Q: The target is a TetR transcriptional regulator CgmR-like C-terminal domain-containing protein from Acidovorax sp. Leaf78, and the design is a 91-residue minibinder.

Target: MWPIMSMAMLMARQHPQLPPLAAAPARATDAVFEDFLSDFRVHFDESLATEPAGAAQHIRAYVRALCGSVMADGGHQANHARAALQHPEYLAMWSEFIDELFAQDTVEPQVMLVCRYATGGLWYALLLGHAAPASDLQSLGEFLLALTVARE

Starting design: DPADFAAEIRSERRRNLRRIARVLKRNGASRRKIDLVLYYVMFYFVENGVDRRVFRKFPDPATVRAIFLILLQDLYDEIDDFFSSFRRRRR

Predicted starting complex, target first:
Amino acid sequence: MWPIMSMAMLMARQHPQLPPLAAAPARATDAVFEDFLSDFRVHFDESLATEPAGAAQHIRAYVRALCGSVMADGGHQANHARAALQHPEYLAMWSEFIDELFAQDTVEPQVMLVCRYATGGLWYALLLGHAAPASDLQSLGEFLLALTVARE
Amino acid sequence: DPADFAAEIRSERRRNLRRIARVLKRNGASRRKIDLVLYYVMFYFVENGVDRRVFRKFPDPATVRAIFLILLQDLYDEIDDFFSSFRRRRR
Repeated sequence: MWPIMSMAMLMARQHPQLPPLAAAPARATDAVFEDFLSDFRVHFDESLATEPAGAAQHIRAYVRALCGSVMADGGHQANHARAALQHPEYLAMWSEFIDELFAQDTVEPQVMLVCRYATGGLWYALLLGHAAPASDLQSLGEFLLALTVARE
Repeated sequence: DPADFAAEIRSERRRNLRRIARVLKRNGASRRKIDLVLYYVMFYFVENGVDRRVFRKFPDPATVRAIFLILLQDLYDEIDDFFSSFRRRRR
């Protein structure tokens, strides 16, 4: 009823620097979402394996996977995510997965807010068909990781 | 009541933006990094926080659409101000 595509189309018309949304491929919705989750889990598990245990362990692994691997993958992951997450029910399930991931960590609430909103915004920009420049992904990733470092 | 709900969402959004800006400044973020973070945070507000709460509170489609249009126009105005700042710097 309230598709993200309709809001994105209105936003694109208002902001001509934003590219138009690409059409989703014709595929079984459950299979596309499962493939997206499988692809993301590979990147996340790789990042988590390098991340020391701590208060921000899962958030840091997520930021590394998102900014370093998923968003920088020459558009393959972007197209896969866009196809998988266009359906409101799968977008909601993905959002809940991310909320549960963040809930496992104990960073300062304001740091949690910044990380959640900035990374969530990257996903919504992806769904709207905006490619983030590689320098922006690197700068944002480095900054969010720096925010999660415990202060003495 | 729909206008009151839209005003509540707008007020919450503005409070969170101020808190984010404070965190960024406190951590020594450059103006360019602040602008970069806020640009993506605004995408989050366009798509996530409005749809869930509006659908739960107001099941009537006409009321939901009216609330969305108010909040969407306000957010576009904020994004236009942000992009206007970038355009002035680039030109």

How does the design sit?

A: Every structure and binding effect here is computed, not measured. The binder's first two helices lie across a largely nonpolar helical surface. Binder Ile20, Val23, Leu24 and Val37 cover a patch formed by target Leu113, Val114, Tyr117 and Phe143, while binder Tyr40, Phe43 and Tyr44 lie over the stretch around target Gly120 and Gly121. Binder Arg26 forms a salt bridge with target Glu108, and binder Asn48 hydrogen-bonds to target Tyr124. From helix 4, binder Tyr76 and Asp80 reach the region of target Met11 and His15.

Each mutation is made in the binder and judged against the parent sequence, meaning the best design so far.

Q: Is p.Phe68Leu likely to make the binder stickier toward the target?

A: No, binding is likely unchanged. Neither the ring nor the smaller leucine keeps a lasting hold on the target from this helix 4 position. The binder settles differently and its Tyr76 loses a hydrogen bond to the backbone of target Met11, at no evident cost. The starting design remains the parent sequence.

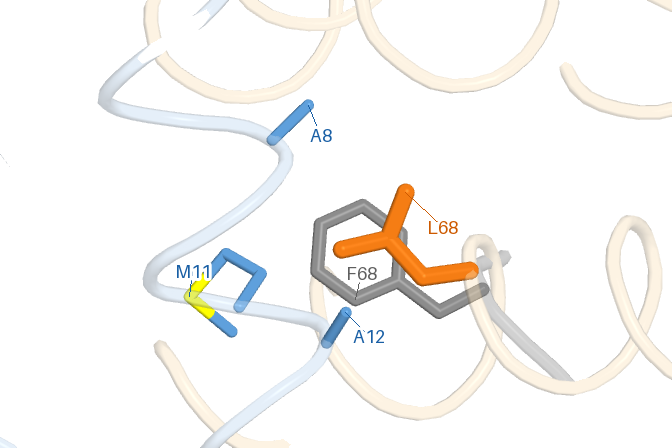
The p.Phe68Leu site near target Ala8, Met11 and Ala12, with the old binder overlaid on the new pose, the old side chain gray, the new one orange and target residues blue. The close-ups each come from a single predicted structure, whose polar contacts are dashed; only those that persist from model to model count as bonds in the text.

Q: Is p.Arg19Ser expected to be affinity-enhancing or affinity-reducing?

A: Expected to be neither. In helix 1, the long arginine rests against target Leu113, whereas the short serine only grazes target Gln110. Elsewhere, binder Arg32 gains a salt bridge with target Asp136 and binder Leu72 meets target Met7, while binder Tyr76 loses its backbone hydrogen bond. These changes may offset one another, or the arginine may contribute little. The mutation is not kept.

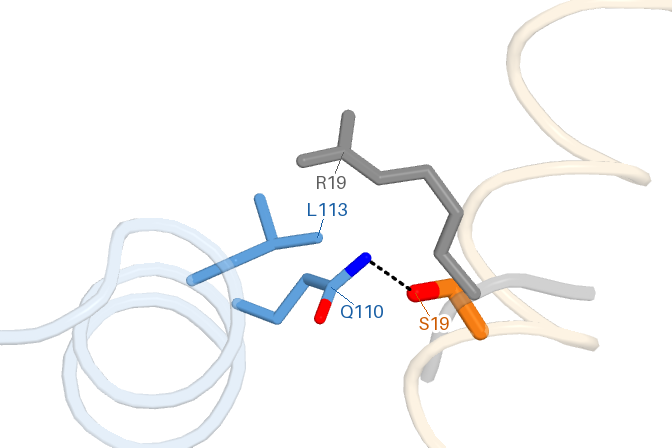
The p.Arg19Ser site with target Gln110 and Leu113.

Q: What is the predicted verdict on p.Phe43Gln?

A: Beneficial, in the model. The phenylalanine in helix 2 touches target Gly121, Ala125, Leu128 and His130, and glutamine retains only Gly121. The binder repositions, and its Tyr76 lets go of target Met11. Lost contacts do not explain a gain, but one possibility is that a slimmer, flexible side chain lets the helix seat more comfortably than a rigid ring does. This mutant becomes the parent sequence.

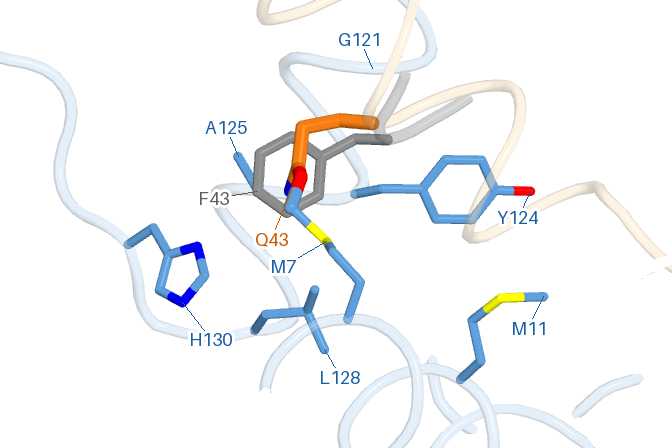
The p.Phe43Gln site with target residues including Gly121, Ala125, Leu128 and His130.

Q: Does p.Lys33Gln weaken predicted binding?

A: No, it is predicted to strengthen it. Both side chains lean on target Phe143 from helix 2. Binder Asn27 now joins them at that ring, while binder Leu36 parts from target Ser139. Glutamine preserves the contact without a positive charge, which may suit a nonpolar neighbor better, since a charge is costly to shield from water. The mutation is carried forward alongside Gln43.

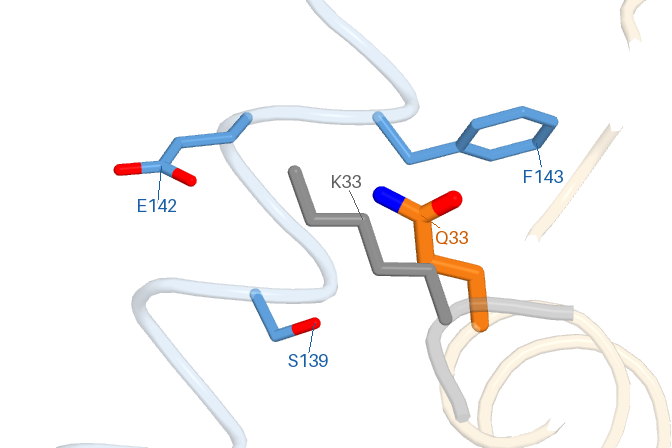
The p.Lys33Gln site with target Ser139, Glu142 and Phe143.

Q: Is p.Val46Thr likely to make the binder stickier?

A: No, likely about as sticky as before. Threonine has much the same shape as valine, with a hydroxyl in place of a methyl. This helix 2 position trades target Ala8 for Met7, and binder Phe68 comes against target Met11. The small rise in polarity seems tolerated without being rewarded, so Val46 stays.

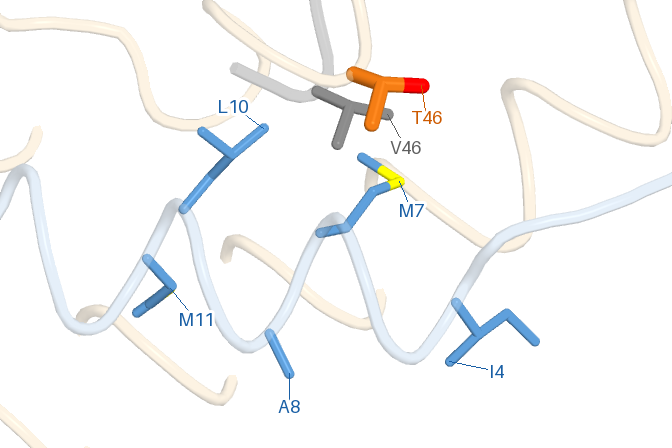
The p.Val46Thr site with target Ile4, Met7, Ala8, Leu10 and Met11.

Q: Should p.Phe83Val be expected to enhance or reduce affinity?

A: Neither is expected. The phenylalanine in helix 4 reaches Trp2, in a loop at the start of the target, and the shorter valine does not. As the binder adjusts, its Leu36 regains target Ser139 and its Asn27 leaves target Phe143. The aromatic pairing appears dispensable, but removing it offers nothing, and the parent sequence stands.

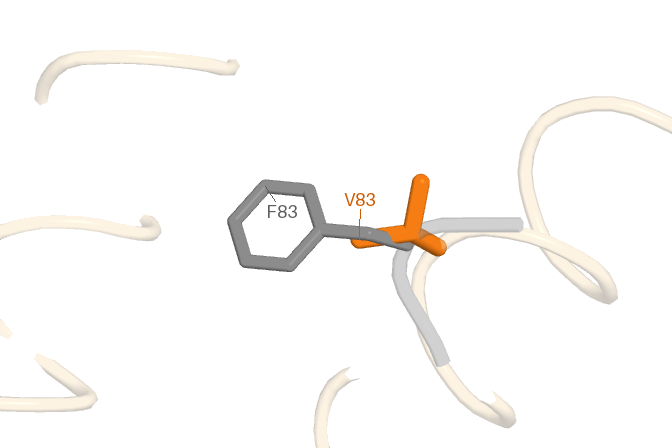
The p.Phe83Val site, with the old binder overlaid on the new pose and no target residue near enough to draw.

Q: And the computed verdict on p.Leu38Gly?

A: Beneficial, by a large predicted margin. Position 38 lies in helix 2, and neither leucine nor glycine engages the target there. The binder takes up a different position, in which its Leu24 reaches target Val114 and its Asn27 is away from target Phe143.

Those contacts hardly account for so large an effect. Glycine usually destabilizes a helix, but removing a side chain might let the binder's helices rearrange and present their nonpolar face better. That is only an inference. Gly38 joins Gln33 and Gln43 in the parent sequence.

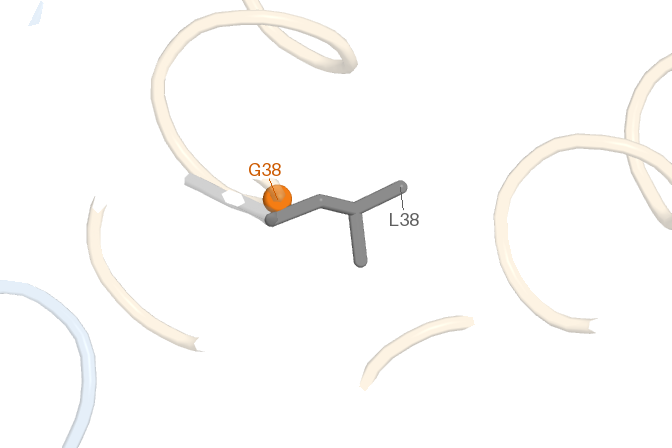
The p.Leu38Gly site, with no target residue near enough to draw.

Q: Does p.Asn16Val weaken binding in the model?

A: No, predicted binding looks unaffected. The asparagine in helix 1 lies against target Leu113 and Tyr117 and hydrogen-bonds to the tyrosine. Valine keeps both neighbors but cannot make that bond. In the altered arrangement, binder Arg26 hydrogen-bonds to target Gln110 and binder Arg52 pairs with target Glu96, while binder Leu24 loses target Val114. The gains and losses may balance. Asn16 is retained.

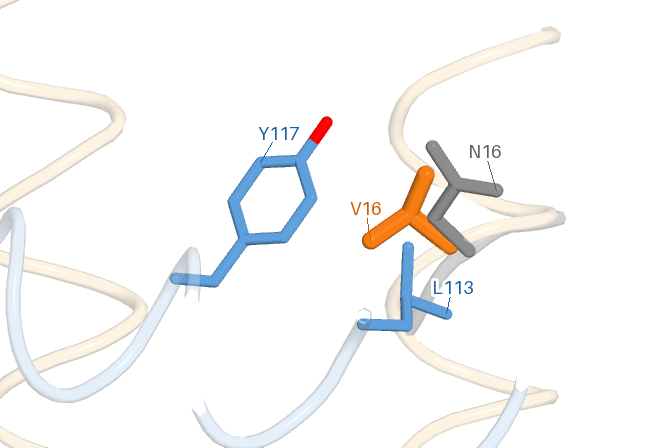
The p.Asn16Val site with target Leu113 and Tyr117, the old binder overlaid on the new pose.

Q: Is p.Glu47Asp likely to make the binder stickier?

A: No, likely unchanged. Glutamate, in helix 2, spans target Tyr124 and Leu128. Aspartate has the same charge but is a carbon shorter and reaches only Tyr124. The binder moves, bringing its Val41 against target Ala118 and breaking the hydrogen bond from its Arg32 to target Ser135. The extra reach does not seem essential, and the mutation is left behind.

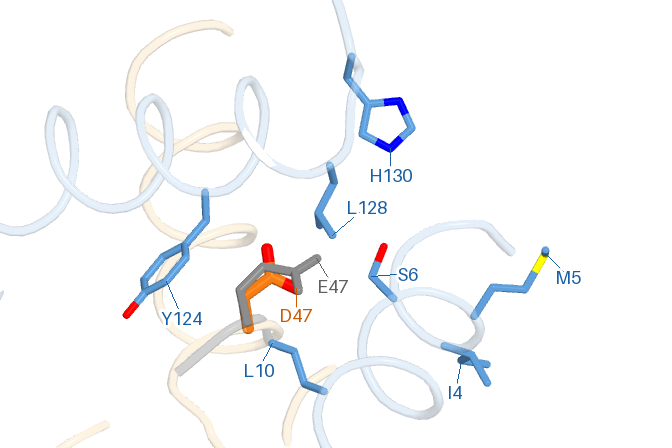
The p.Glu47Asp site with target residues including Tyr124, Leu128 and His130.

Q: Is p.Ile79Val expected to raise or lower affinity?

A: It is expected to do neither. Isoleucine has no persistent target partner at this helix 4 position, and valine just brushes target Trp2. With the accompanying movement, binder Val41 meets target Ala118 and binder Asn16 no longer nestles against target Tyr117. Trimming a carbon at the fringe of the interface apparently matters little. Ile79 stays.

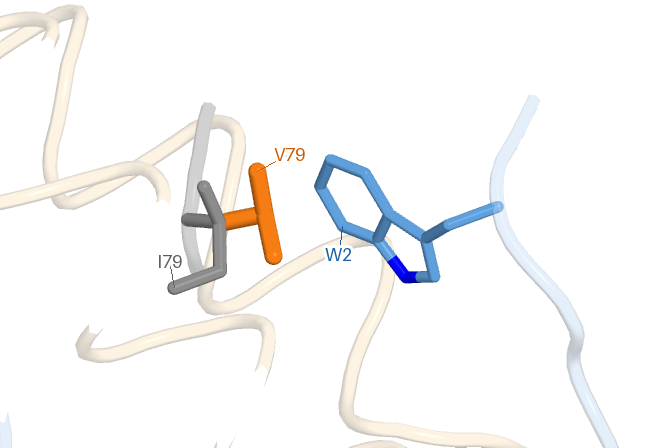
The p.Ile79Val site with target Trp2.

Q: What verdict do the predictions give p.Leu72Arg?

A: Neutral, as modelled. Leucine makes a nonpolar contact from helix 4 to target Met7, and the charged arginine finds no lasting partner. The binder also reorients, and its Arg32 loses the hydrogen bond to target Ser135. That these losses go unpenalized suggests the Met7 contact is a minor one. The parent sequence is unchanged.

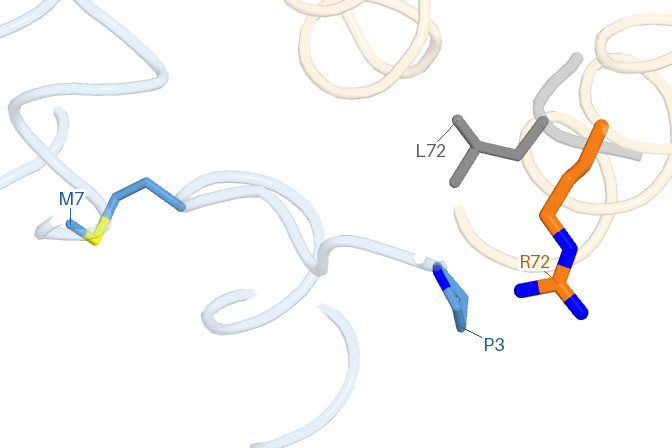
The p.Leu72Arg site with target Pro3 and Met7.

Q: Is p.Tyr76Arg predicted to weaken binding?

A: No, computed binding stays about level. Although Tyr76 touches the target in the starting design, it has no regular contact in the present parent sequence. The long arginine extends from helix 4 to target Met1, and binder Arg32 comes to rest on target Ser135 as the complex adjusts. A chain end is often mobile, so touching it may be worth little. The mutation is not adopted.

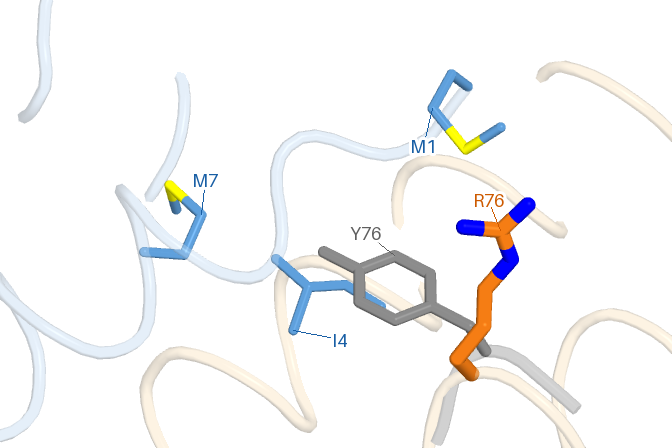
The p.Tyr76Arg site with target Met1, Ile4 and Met7.

Q: Is p.Phe68His likely to make the binder stickier?

A: No, likely much the same. Histidine is a smaller, more polar ring, and like phenylalanine it forms no stable contact with the target, though the binder's placement changes. Together with the earlier leucine result, this suggests that position 68 has little say in the interface. Phe68 remains.

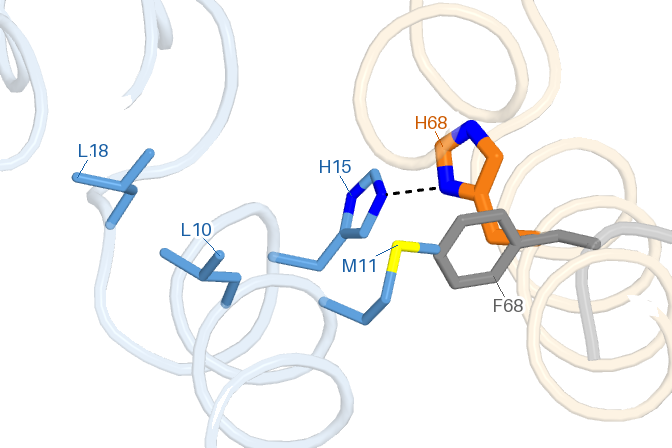
The p.Phe68His site with target Leu10, Met11, His15 and Leu18.

Q: Is p.Arg22Lys expected to be affinity-enhancing or affinity-reducing?

A: Expected to be neither. The arginine in helix 1 only skims target Gln110, and lysine gives up even that as the binder resettles. The positive charge is conserved and there is little contact to lose, which probably explains the flat result. Arg22 is kept.

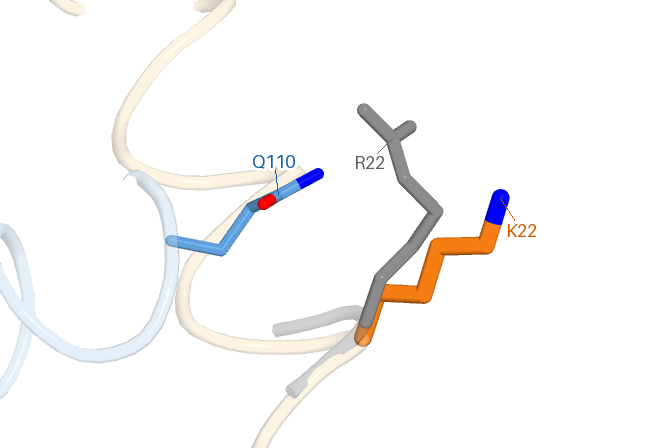
The p.Arg22Lys site with target Gln110.

Q: What is the modelled verdict on p.Arg19Glu?

A: Neutral, by prediction. In this parent sequence, the arginine lies along target Gln110 and Leu113. Glutamate leaves Leu113 but stays with Gln110 and hydrogen-bonds to it, with some movement of the binder. Both this charge reversal and the earlier serine are tolerated, so position 19 seems to need neither a positive charge nor a long side chain. The parent sequence stands.

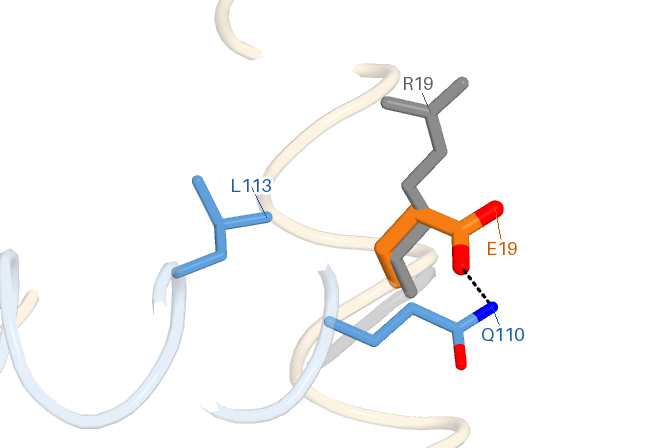
The p.Arg19Glu site with target Gln110 and Leu113.

Q: Does p.Tyr76Phe weaken predicted binding?

A: No, it looks unaffected in the model. The mutation removes a hydroxyl, and although the binder sits differently, neither ring holds on to the target. As with arginine here, the result fits a position that contributes little in this parent sequence. Tyr76 stays.

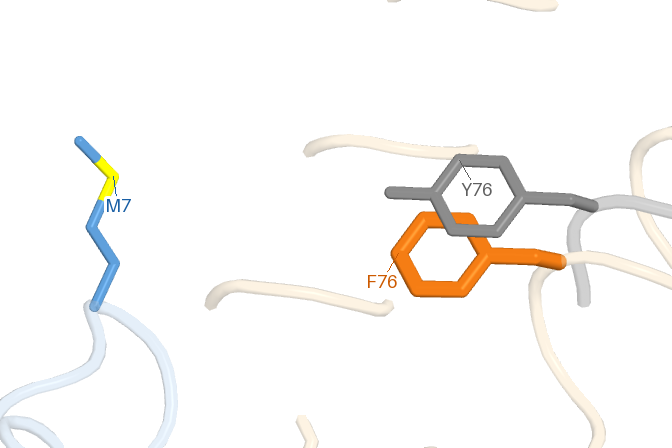
The p.Tyr76Phe site with target Met7.

Q: Which design comes out best overall?

A: The one carrying p.Lys33Gln/p.Leu38Gly/p.Phe43Gln. It is predicted to bind far better than the starting design, and its interface is modelled with confidence.

Final design: DPADFAAEIRSERRRNLRRIARVLKRNGASRRQIDLVGYYVMQYFVENGVDRRVFRKFPDPATVRAIFLILLQDLYDEIDDFFSSFRRRRR

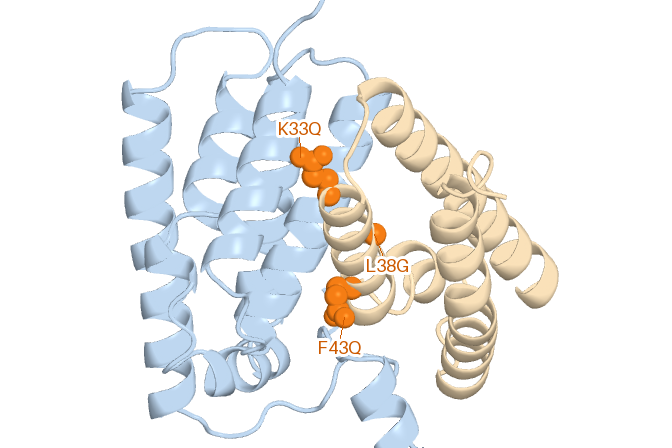
The whole final complex, with the target pale blue, the binder pale orange and the side chains that differ from the start as orange spheres.

Q: What does this target want from a binder?

A: The predictions favor a broad nonpolar face on helices 1 and 2. Aliphatic side chains at binder Ile20, Val23, Leu24, Leu36, Val37 and Val41 cover target Leu113, Val114, Tyr117, Leu140, Phe143 and Leu147. The rings of binder Tyr40, Tyr44 and Phe45 lie over the stretch from target Tyr117 to Leu122, where glycines leave room for them. Around the edge, binder Arg26 and Arg32 pair with target Glu108 and Asp136, and binder Asn48 hydrogen-bonds to target Tyr124. None of these binder positions is mutated here, so their importance is inferred from the structure.

The direct comparisons favor neutral glutamine over lysine at binder position 33, beside target Phe143, and glutamine over a bulky ring at 43, beside target Gly121. They strongly favor glycine over leucine at 38, apparently through an indirect effect. The substitutions at 16, 19, 22, 46, 47 and along helix 4 make little predicted difference. Avoid restoring the charge at 33 or the bulk at 38 and 43, and avoid judging a side chain only by how much of the target it touches.